# Side-chain preferences of an antibody Fv against a helix-turn-helix regulator

An aspartate on a helix, next to two alanines on the same surface, marked the site studied here. The target was a helix-turn-helix transcriptional regulator from Alphaproteobacteria, possibly one domain of the full protein, and the binder was an antibody Fv.

Target sequence: MPKVADTSEHERDLGKLGDAIRARRQALKVSQEALADAAGINRTHMGEVERGKRNISFMSIVKIATAMDAKASDIIAEAGL

Starting design: VH: QVQLQESGPGLVKPSETLSLTCTVSGFSVSSSHVHWVRQAPGKGLEWLGVIGIDGEAKYNTPFTSRLTISVDTSKNQFSLKLSSVTAADTAVYYCARRRLLSLDHWGQGTLVTVSS VL: EIVLTQSPDFQSVTPKEKVTITCRASQSVEHLLHWYQQKPDQSPKLLIKHASTLESGIPSRFSGSGSGTDFTLTINSLEAEDAATYYCQQGLSRPYTFGQGTKLEIK

This is the structural model for those sequences.
């Protein structure tokens, strides 16, 4: 099934994005809960985003990046995307 | 160089609306959160609210019915409106930039006196 | 709402002494506790962020410690210019409340 390969690519990309977000958050010594609050993102969603379990919107990426004083473009680049 | 500067009328009559502007430079309004904090004469700091990059504001609970915070990105300006003011709203009003989850730059503050 | 209680409210201190100010949170704020200095007729100035990280340009005689609910601001050798009111603030969740302030005066 062709969509299985597409699903795997999406899961890999979301994982890379989650890893980049987590790496920056951990360098700032900020909890997932505090980052979610600062970004205006649901706290449960923040954990899912970092684990690559949520297909987040572009605006959510911008909100998360801005809460960490970063550009969304930098986070995406760090993710290898 | 990051700067924030509050402006507005220094005197407001009771029951009217207090209206302030925070003009910023040295950073993009689209990339930073701005907070409003006030301080009644001789008193401590009171957090009023924050506006995010999407233009959505969040308010301290006692102010949710009276306070509006907004942003005009084309003018690099934030605005605060507080309706139905009383003498208890007399204070120095500050805008401040959030960076790394703390308020790293503050305006000079503007005193607003609520008096007949 | 998270209440921050500072101690003491006021302290008269001698230059070159070590000064300790405490901030106690009504519930854990993790390490998201910030300290501000406000001199008379001036805006607050960020001293310490995230409990213990000194803001750029702040003298090294200032330090912060703590996590969870109990935090301390220390001035290791007080100078006359340190006469001010000090506020803690929590950055964990809205509303981002401040402590009531601690006023330091020079003897």
């Amino acid at each position: 099934m062709p969509k299985v390969a597409d699903t795997s690519e999406h899961e890999r990309d979301l994982g890379k994005l989650g890893d980049a977000i987590r790496a920056r958050r951990q360098a700032l010594k900020v909890s997932q809960e505090a980052l979610a609050d600062a970004a205006g993102i649901n706290r449960t969603h923040m954990g899912e985003v970092e684990r690559g379990k949520r297909n987040i919107s572009f605006m959510s990426i911008v909100k998360i990046a801005t809460a960490m004083d970063a550009k969304a473009s930098d986070i995406i680049a760090e993710a290898g995307l | 160089q990051v700067q924030l500067q509050e402006s507005g009328p220094g005197l407001v009559k009771p029951s009217e609306t207090l209206s302030l502007t925070c003009t910023v430079s040295g950073f993009s309004v689209s990339s930073s959160h701005v907070h409003w904090v006030r301080q009644a004469p001789g008193k401590g700091l009171e957090w009023l609210g924050v506006i995010g990059i999407d233009g959505e504001a969040k308010y301290n609970t006692p102010f949710t019915s009276r306070l509006t915070i907004s942003v005009d990105t084309s003018k690099n300006q934030f605005s605060l409106k507080l309706s139905s003011v009383t003498a208890a709203d007399t204070a120095v009003y500050y805008c401040a930039r959030r960076r790394l989850l703390s308020l790293d730059h503050w305006g000079q503050g503007t005193l607003v006196t609520v008096s007949s | 709402e998270i209440v921050l209680t500072q101690s003491p409210d006021f302290q008269s201190v001698t230059p070159k002494e070590k000064v300790t100010i405490t901030c106690r949170a009504s519930q854990s704020v993790e390490h998201l506790l910030h300290w501000y200095q406000q001199k008379p007729d001036q805006s607050p100035k960020l001293l310490i962020k995230h409990a213990s990280t000194l803001e750029s340009g702040i003298p090294s005689r200032f330090s912060g410690s703590g996590s969870g609910t109990d935090f301390t601001l220390t001035i290791n050798s007080l100078e006359a210019e340190d006469a001010a009111t000090y506020y803690c603030q929590q950055g964990l969740s809205r509303p981002y409340t401040f402590g009531q302030g601690t006023k330091l005066e020079i003897k």

All structures and outcomes reflect a computational prediction of the interface, not a laboratory measurement. Numbering is sequential along each chain and follows no antibody scheme. Binder residues are marked VH or VL, and unmarked residues belong to the target. Each variant was compared with the baseline, the best design up to that point, and its edits were kept only if it ranked higher.

## Around D37 and T66

The first variant combined VL L92N and VL Y96S, replacing a leucine that lay against A34 and a tyrosine that hydrogen-bonded to D37. Predicted affinity for the target was greatly reduced. The Fv could not be placed reliably, so no new contacts could be read. Removing two large side chains may have left CDR-L3 with too little contact surface, but their effects could not be separated.

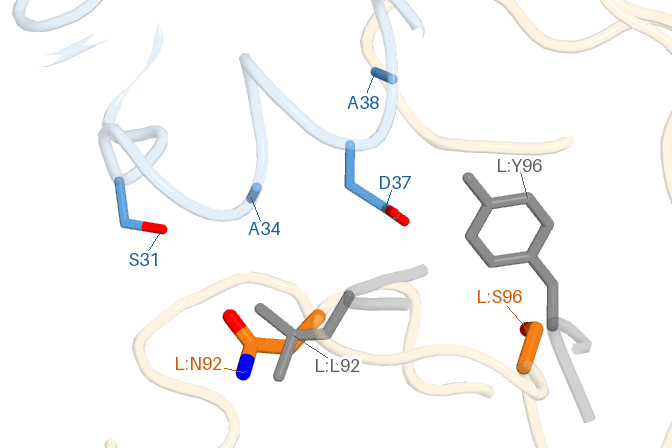
VL L92N and VL Y96S near S31, A34, D37 and A38, with old side chains in gray, new ones in orange and target residues in blue. The close-ups each come from a single predicted structure, whose polar contacts are dashed; the description keeps to bonds found in a majority of the models.

VH I53F was paired with VL S93T. The CDR-H2 isoleucine had rested on the helical residues V62, K63 and T66, while the CDR-L3 serine only grazed D37. Modelled binding affinity turned out lower, and the binding geometry was uncertain. A phenyl ring may have fitted that helix face less well than a compact branched side chain, although the threonine could also have contributed.

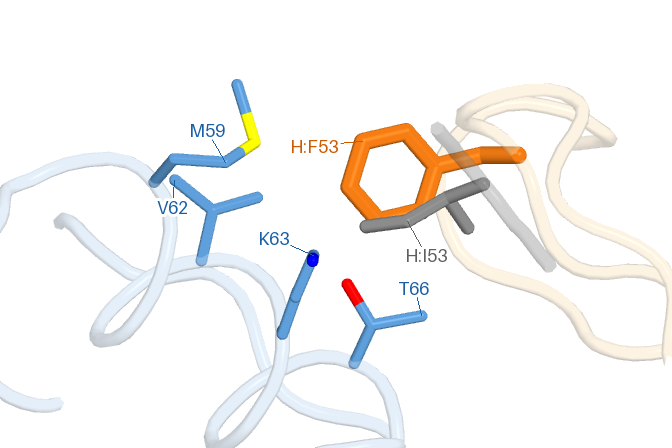
VH I53F with target residues M59, V62, K63 and T66.

VH S31T added a methyl group to a CDR-H1 serine at the edge of T66. The prediction placed this variant level with the baseline. Threonine made the same marginal contact, which suggested that the position was too peripheral for so small a change to matter.

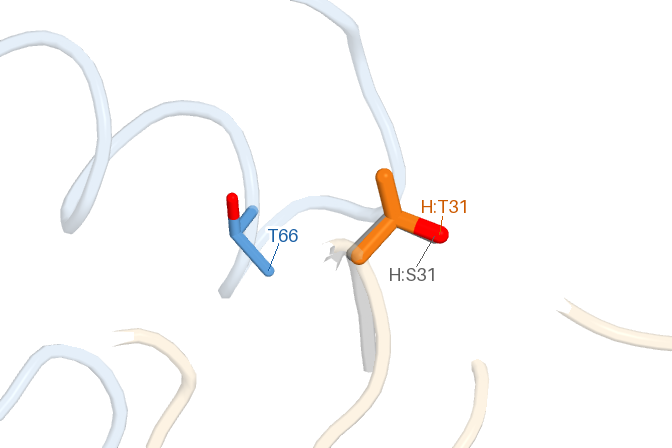
VH S31T beside target residue T66.

## The VL loops and the stretch from S31 to D37

VL Y96K exchanged the tyrosine hydrogen-bonded to D37 for lysine. The computed outcome for engagement of the target was an improvement, and the variant became the baseline. Lysine formed a salt bridge with D37, and its charged amine probably complemented the carboxylate better than a neutral hydroxyl had in this setting.

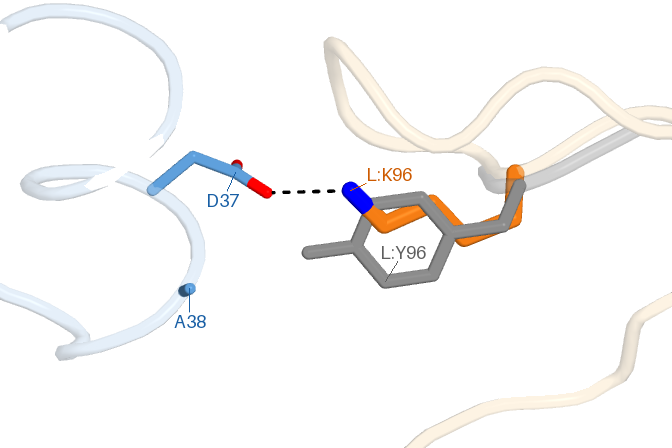
VL Y96K with target residues D37 and A38.

VL E30Q and VL R94L each removed a charge. The CDR-L1 glutamate had hydrogen-bonded to S31 while lying near the similarly charged E33. The CDR-L3 arginine had lain against D37, forming a salt bridge and a hydrogen bond to its backbone. Expected affinity after these edits was essentially unchanged. The Fv adopted a different pose, in which neither new residue held a consistent contact, so the tie did not show that the old contacts were dispensable in the original pose.

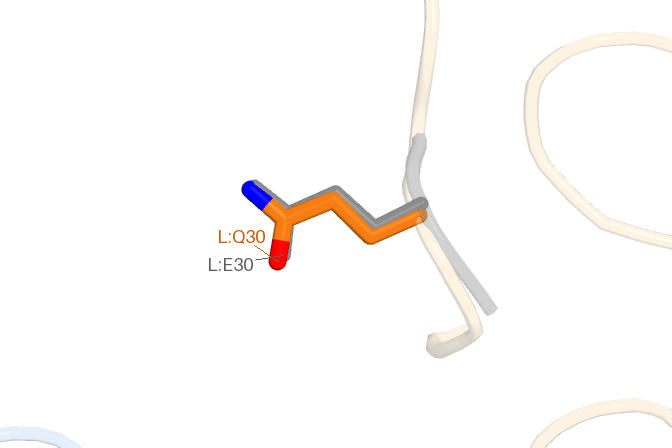
VL E30Q, with the previous binder superimposed on the new pose and no target residue near enough to draw.

The next variant carried VL L92H and VL R94T, replacing the leucine on A34 and the arginine paired with D37. Predicted binding affinity turned out much higher, and both edits entered the baseline. Histidine settled against E33, and threonine hydrogen-bonded to D37 through both its backbone and its side chain. The unfavorable approach of VL E30 to E33 also disappeared. Short hydrogen bonds may have seated the loop better than a long, flexible arginine, but this variant alone could not apportion the gain.

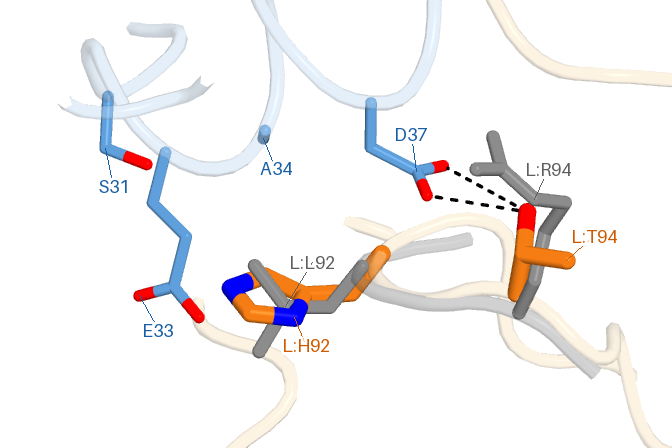
VL L92H and VL R94T with target residues S31, E33, A34 and D37.

## Contacts with K63, S31 and D37

VH I53L and VL T94V altered the isoleucine on V62, K63 and T66 and the threonine bonded to D37. The prediction put the pair far below the baseline and gave no dependable pose. Valine resembles threonine in shape but lacks its hydroxyl, so a lost hydrogen bond was a plausible cause. The different branching of leucine may also have mattered.

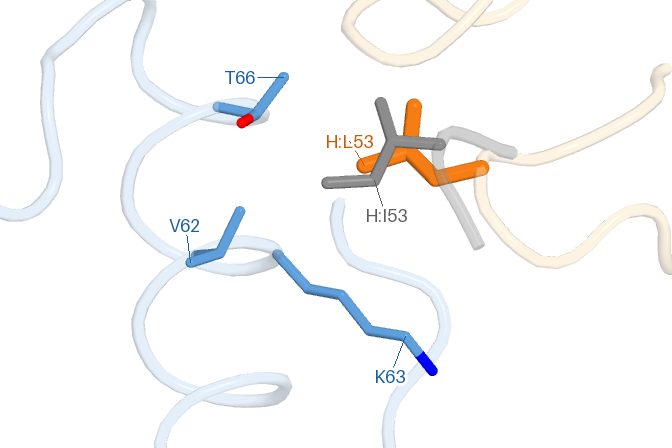
VH I53L with target residues V62, K63 and T66.

VL E30K reversed the charge of the glutamate that hydrogen-bonded to S31. The modelled outcome for engagement was a large loss, and no reliable arrangement of the complex emerged. Lysine cannot accept a hydrogen bond as glutamate can, and the nearby acidic E33 apparently offered no rescue. Because glutamine had been tolerated, albeit with a second edit and another pose, the positive charge or extra length may have been the greater problem.

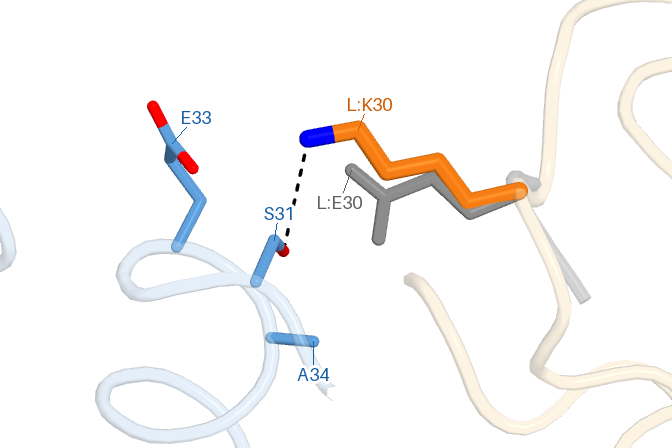
VL E30K with target residues S31, E33 and A34.

VH D54S was combined with VL T94K. The CDR-H2 aspartate had leaned on K63 and formed a salt bridge with it, and the threonine had held D37. Computed affinity for the target fell sharply, and the position of the Fv was left unresolved. Either edit could have been responsible, since serine gave up an ion pair and lysine replaced a short hydrogen-bond donor with a much longer one.

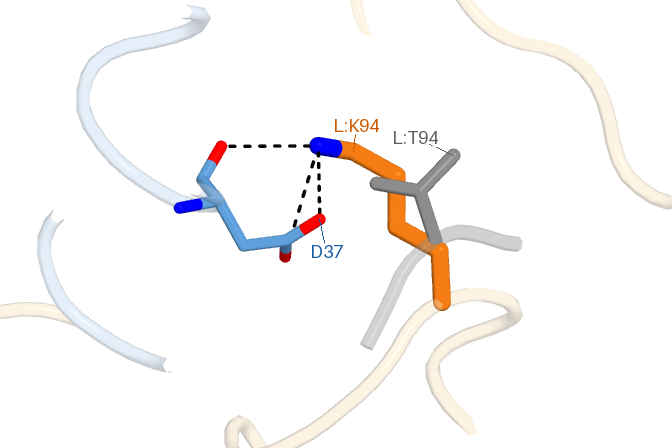
VL T94K beside target residue D37.

## CDR-L3 along E33, A34 and D37

VL H92F substituted phenylalanine for the histidine resting on E33. Predicted binding affinity turned out about the same, and histidine was retained. The phenyl ring touched both E33 and A34, but VL E30 again came close to E33. Added packing and renewed repulsion may have offset each other.

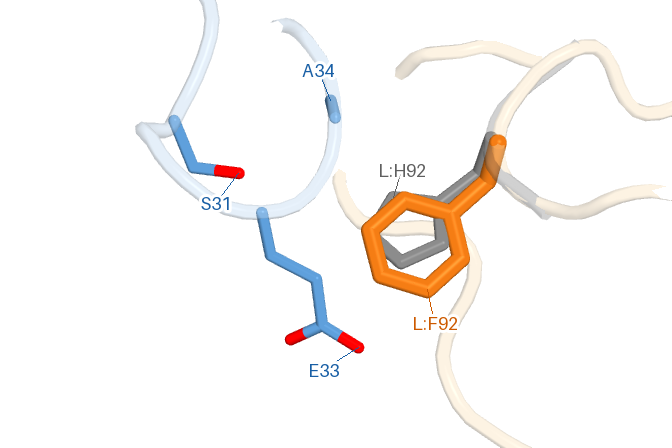
VL H92F with target residues S31, E33 and A34.

VL H92F was then paired with VL T94R, changing both the histidine on E33 and the threonine on D37. This variant was predicted to lie far below the baseline. Phenylalanine now touched only A34, and arginine recovered its earlier contacts with D37, including the salt bridge. Since VL H92F alone had been neutral, the loss pointed to VL T94R. At this position, the two hydrogen bonds from threonine to the D37 side chain appeared to be worth more than an ion pair.

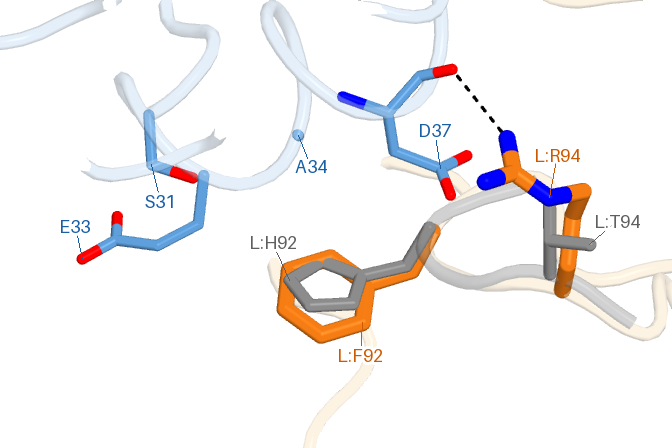
VL H92F and VL T94R with target residues S31, E33, A34 and D37.

## CDR-H3 near V30 and A38

VH R98W replaced an arginine that lay against A38 and hydrogen-bonded to its backbone. The expected outcome for engagement of the target was a loss. Tryptophan only brushed A38, and the backbone of VH L100 lost its hydrogen bond to D69. The rigid indole probably could not reproduce the reach of arginine and disturbed the neighboring part of the loop.

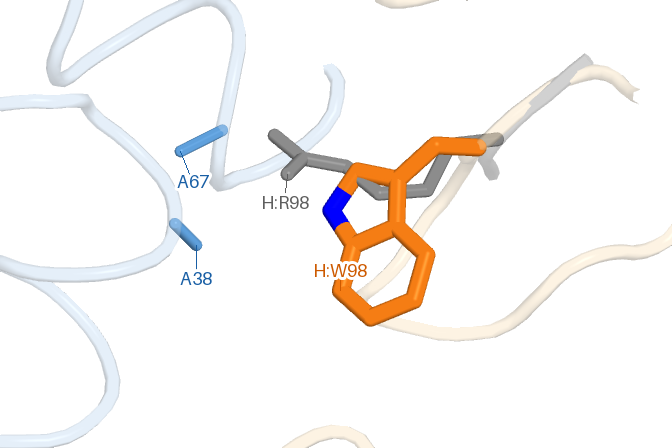
VH R98W with target residues A38 and A67.

VH L101F enlarged a leucine that touched V30, while VL K96Y returned the lysine paired with D37 to tyrosine. Predicted affinity after these edits improved, and both were carried forward. Phenylalanine spanned V30, L35 and A38, and VH L100 gained contact with L28. The tyrosine scarcely reached D37, but VH K58 now formed a salt bridge with that residue and a hydrogen bond to its backbone. Broader hydrophobic burial, with another lysine taking over at D37, could explain the gain, though neither edit was tested alone on this baseline.

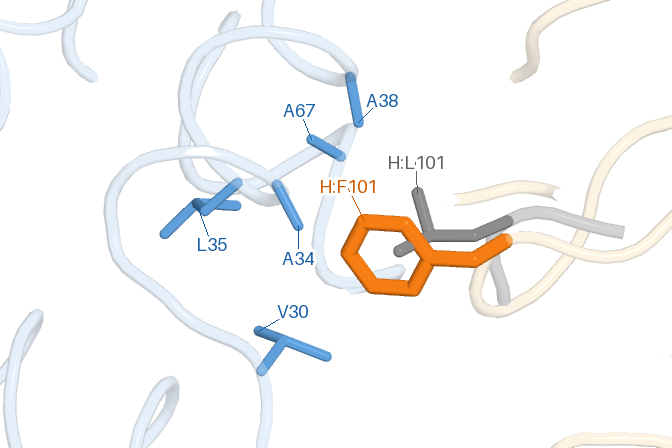
VH L101F with target residues V30, A34, L35, A38 and A67.

## The VH loops and the stretch from V62 to D69

VH S32Q lengthened a CDR-H1 serine that made glancing contact with T66. Modelled binding affinity turned out much the same, so the baseline stood. Glutamine found no lasting partner on the target, consistent with a position on the rim of the interface.

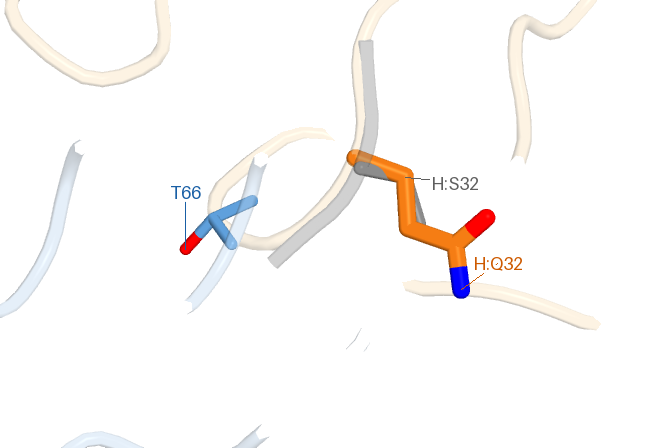
VH S32Q near target residue T66.

VH I53S and VH R99E replaced the isoleucine on V62, K63 and T66 and the CDR-H3 arginine that lay against D69 in a salt bridge. The prediction placed this variant far below the baseline. Serine made no persistent contact, and glutamate brought a negative charge close to D69. VH E56 gained a salt bridge with K63, but packing was lost between VH D54 and K63 and between VL L32 and V30. Reduced hydrophobic contact and charge repulsion were both likely causes, in unknown proportion.

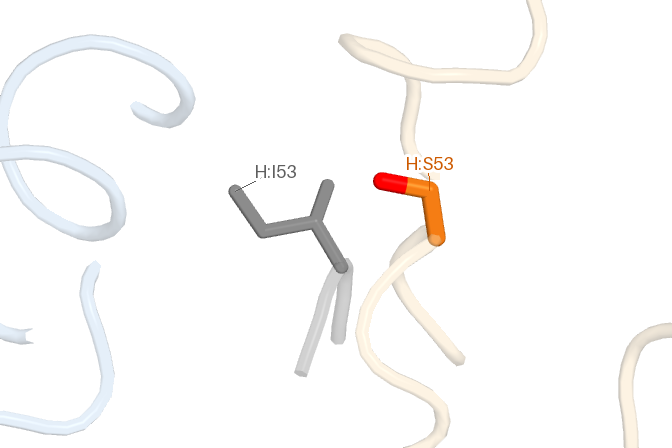
VH I53S, with the previous binder overlaid on the new pose and no target residue within drawing range.

## The interface as a whole

The best design was the variant that introduced VH L101F and VL K96Y. It differed from the start by VH L101F, VL L92H and VL R94T, ranked far above it, and had a confidently predicted interface.

Final design: VH: QVQLQESGPGLVKPSETLSLTCTVSGFSVSSSHVHWVRQAPGKGLEWLGVIGIDGEAKYNTPFTSRLTISVDTSKNQFSLKLSSVTAADTAVYYCARRRLFSLDHWGQGTLVTVSS VL: EIVLTQSPDFQSVTPKEKVTITCRASQSVEHLLHWYQQKPDQSPKLLIKHASTLESGIPSRFSGSGSGTDFTLTINSLEAEDAATYYCQQGHSTPYTFGQGTKLEIK

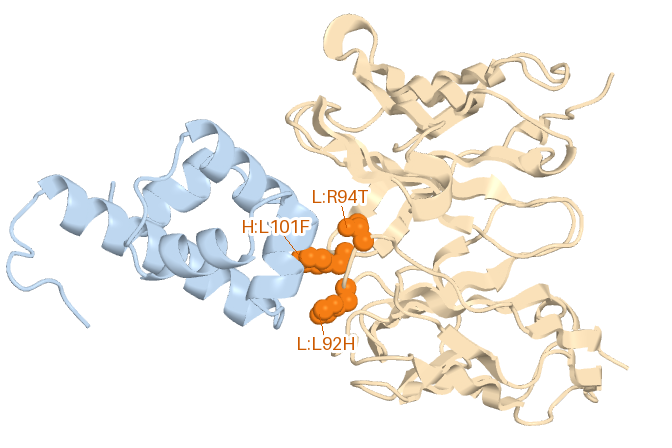
The final complex, with the target in pale blue, the binder in pale orange and the side chains that differ from the start as orange spheres.

At D37, the predictions favored threonine at VL 94 together with a nearby lysine, supplied by either VL 96 or VH 58. They favored a ring at VL 92 over E33 and A34, where histidine and phenylalanine performed alike, and the best design covered V30, L35 and A38 with phenylalanine at VH 101. It also kept VH R98 on the backbone of A38, VL E30 on S31, VH I53 on the helix bearing V62 and T66, and the salt bridges from VH D54 to K63 and VH R99 to D69. Support for the last three came only from paired edits.

The predictions argued against lysine at VL 30, tryptophan at VH 98 and a return to arginine at VL 94. Less directly, they disfavored valine or lysine at VL 94, small polar residues at VL 92 and VL 96 together, replacement of VH I53 or VH D54, and an acid facing D69. The edits at VH 31 and VH 32 made little difference. Overall, this target was predicted to prefer closely fitted hydrogen bonds and well-covered hydrophobic patches, with opposite charges helping only where the geometry suited them.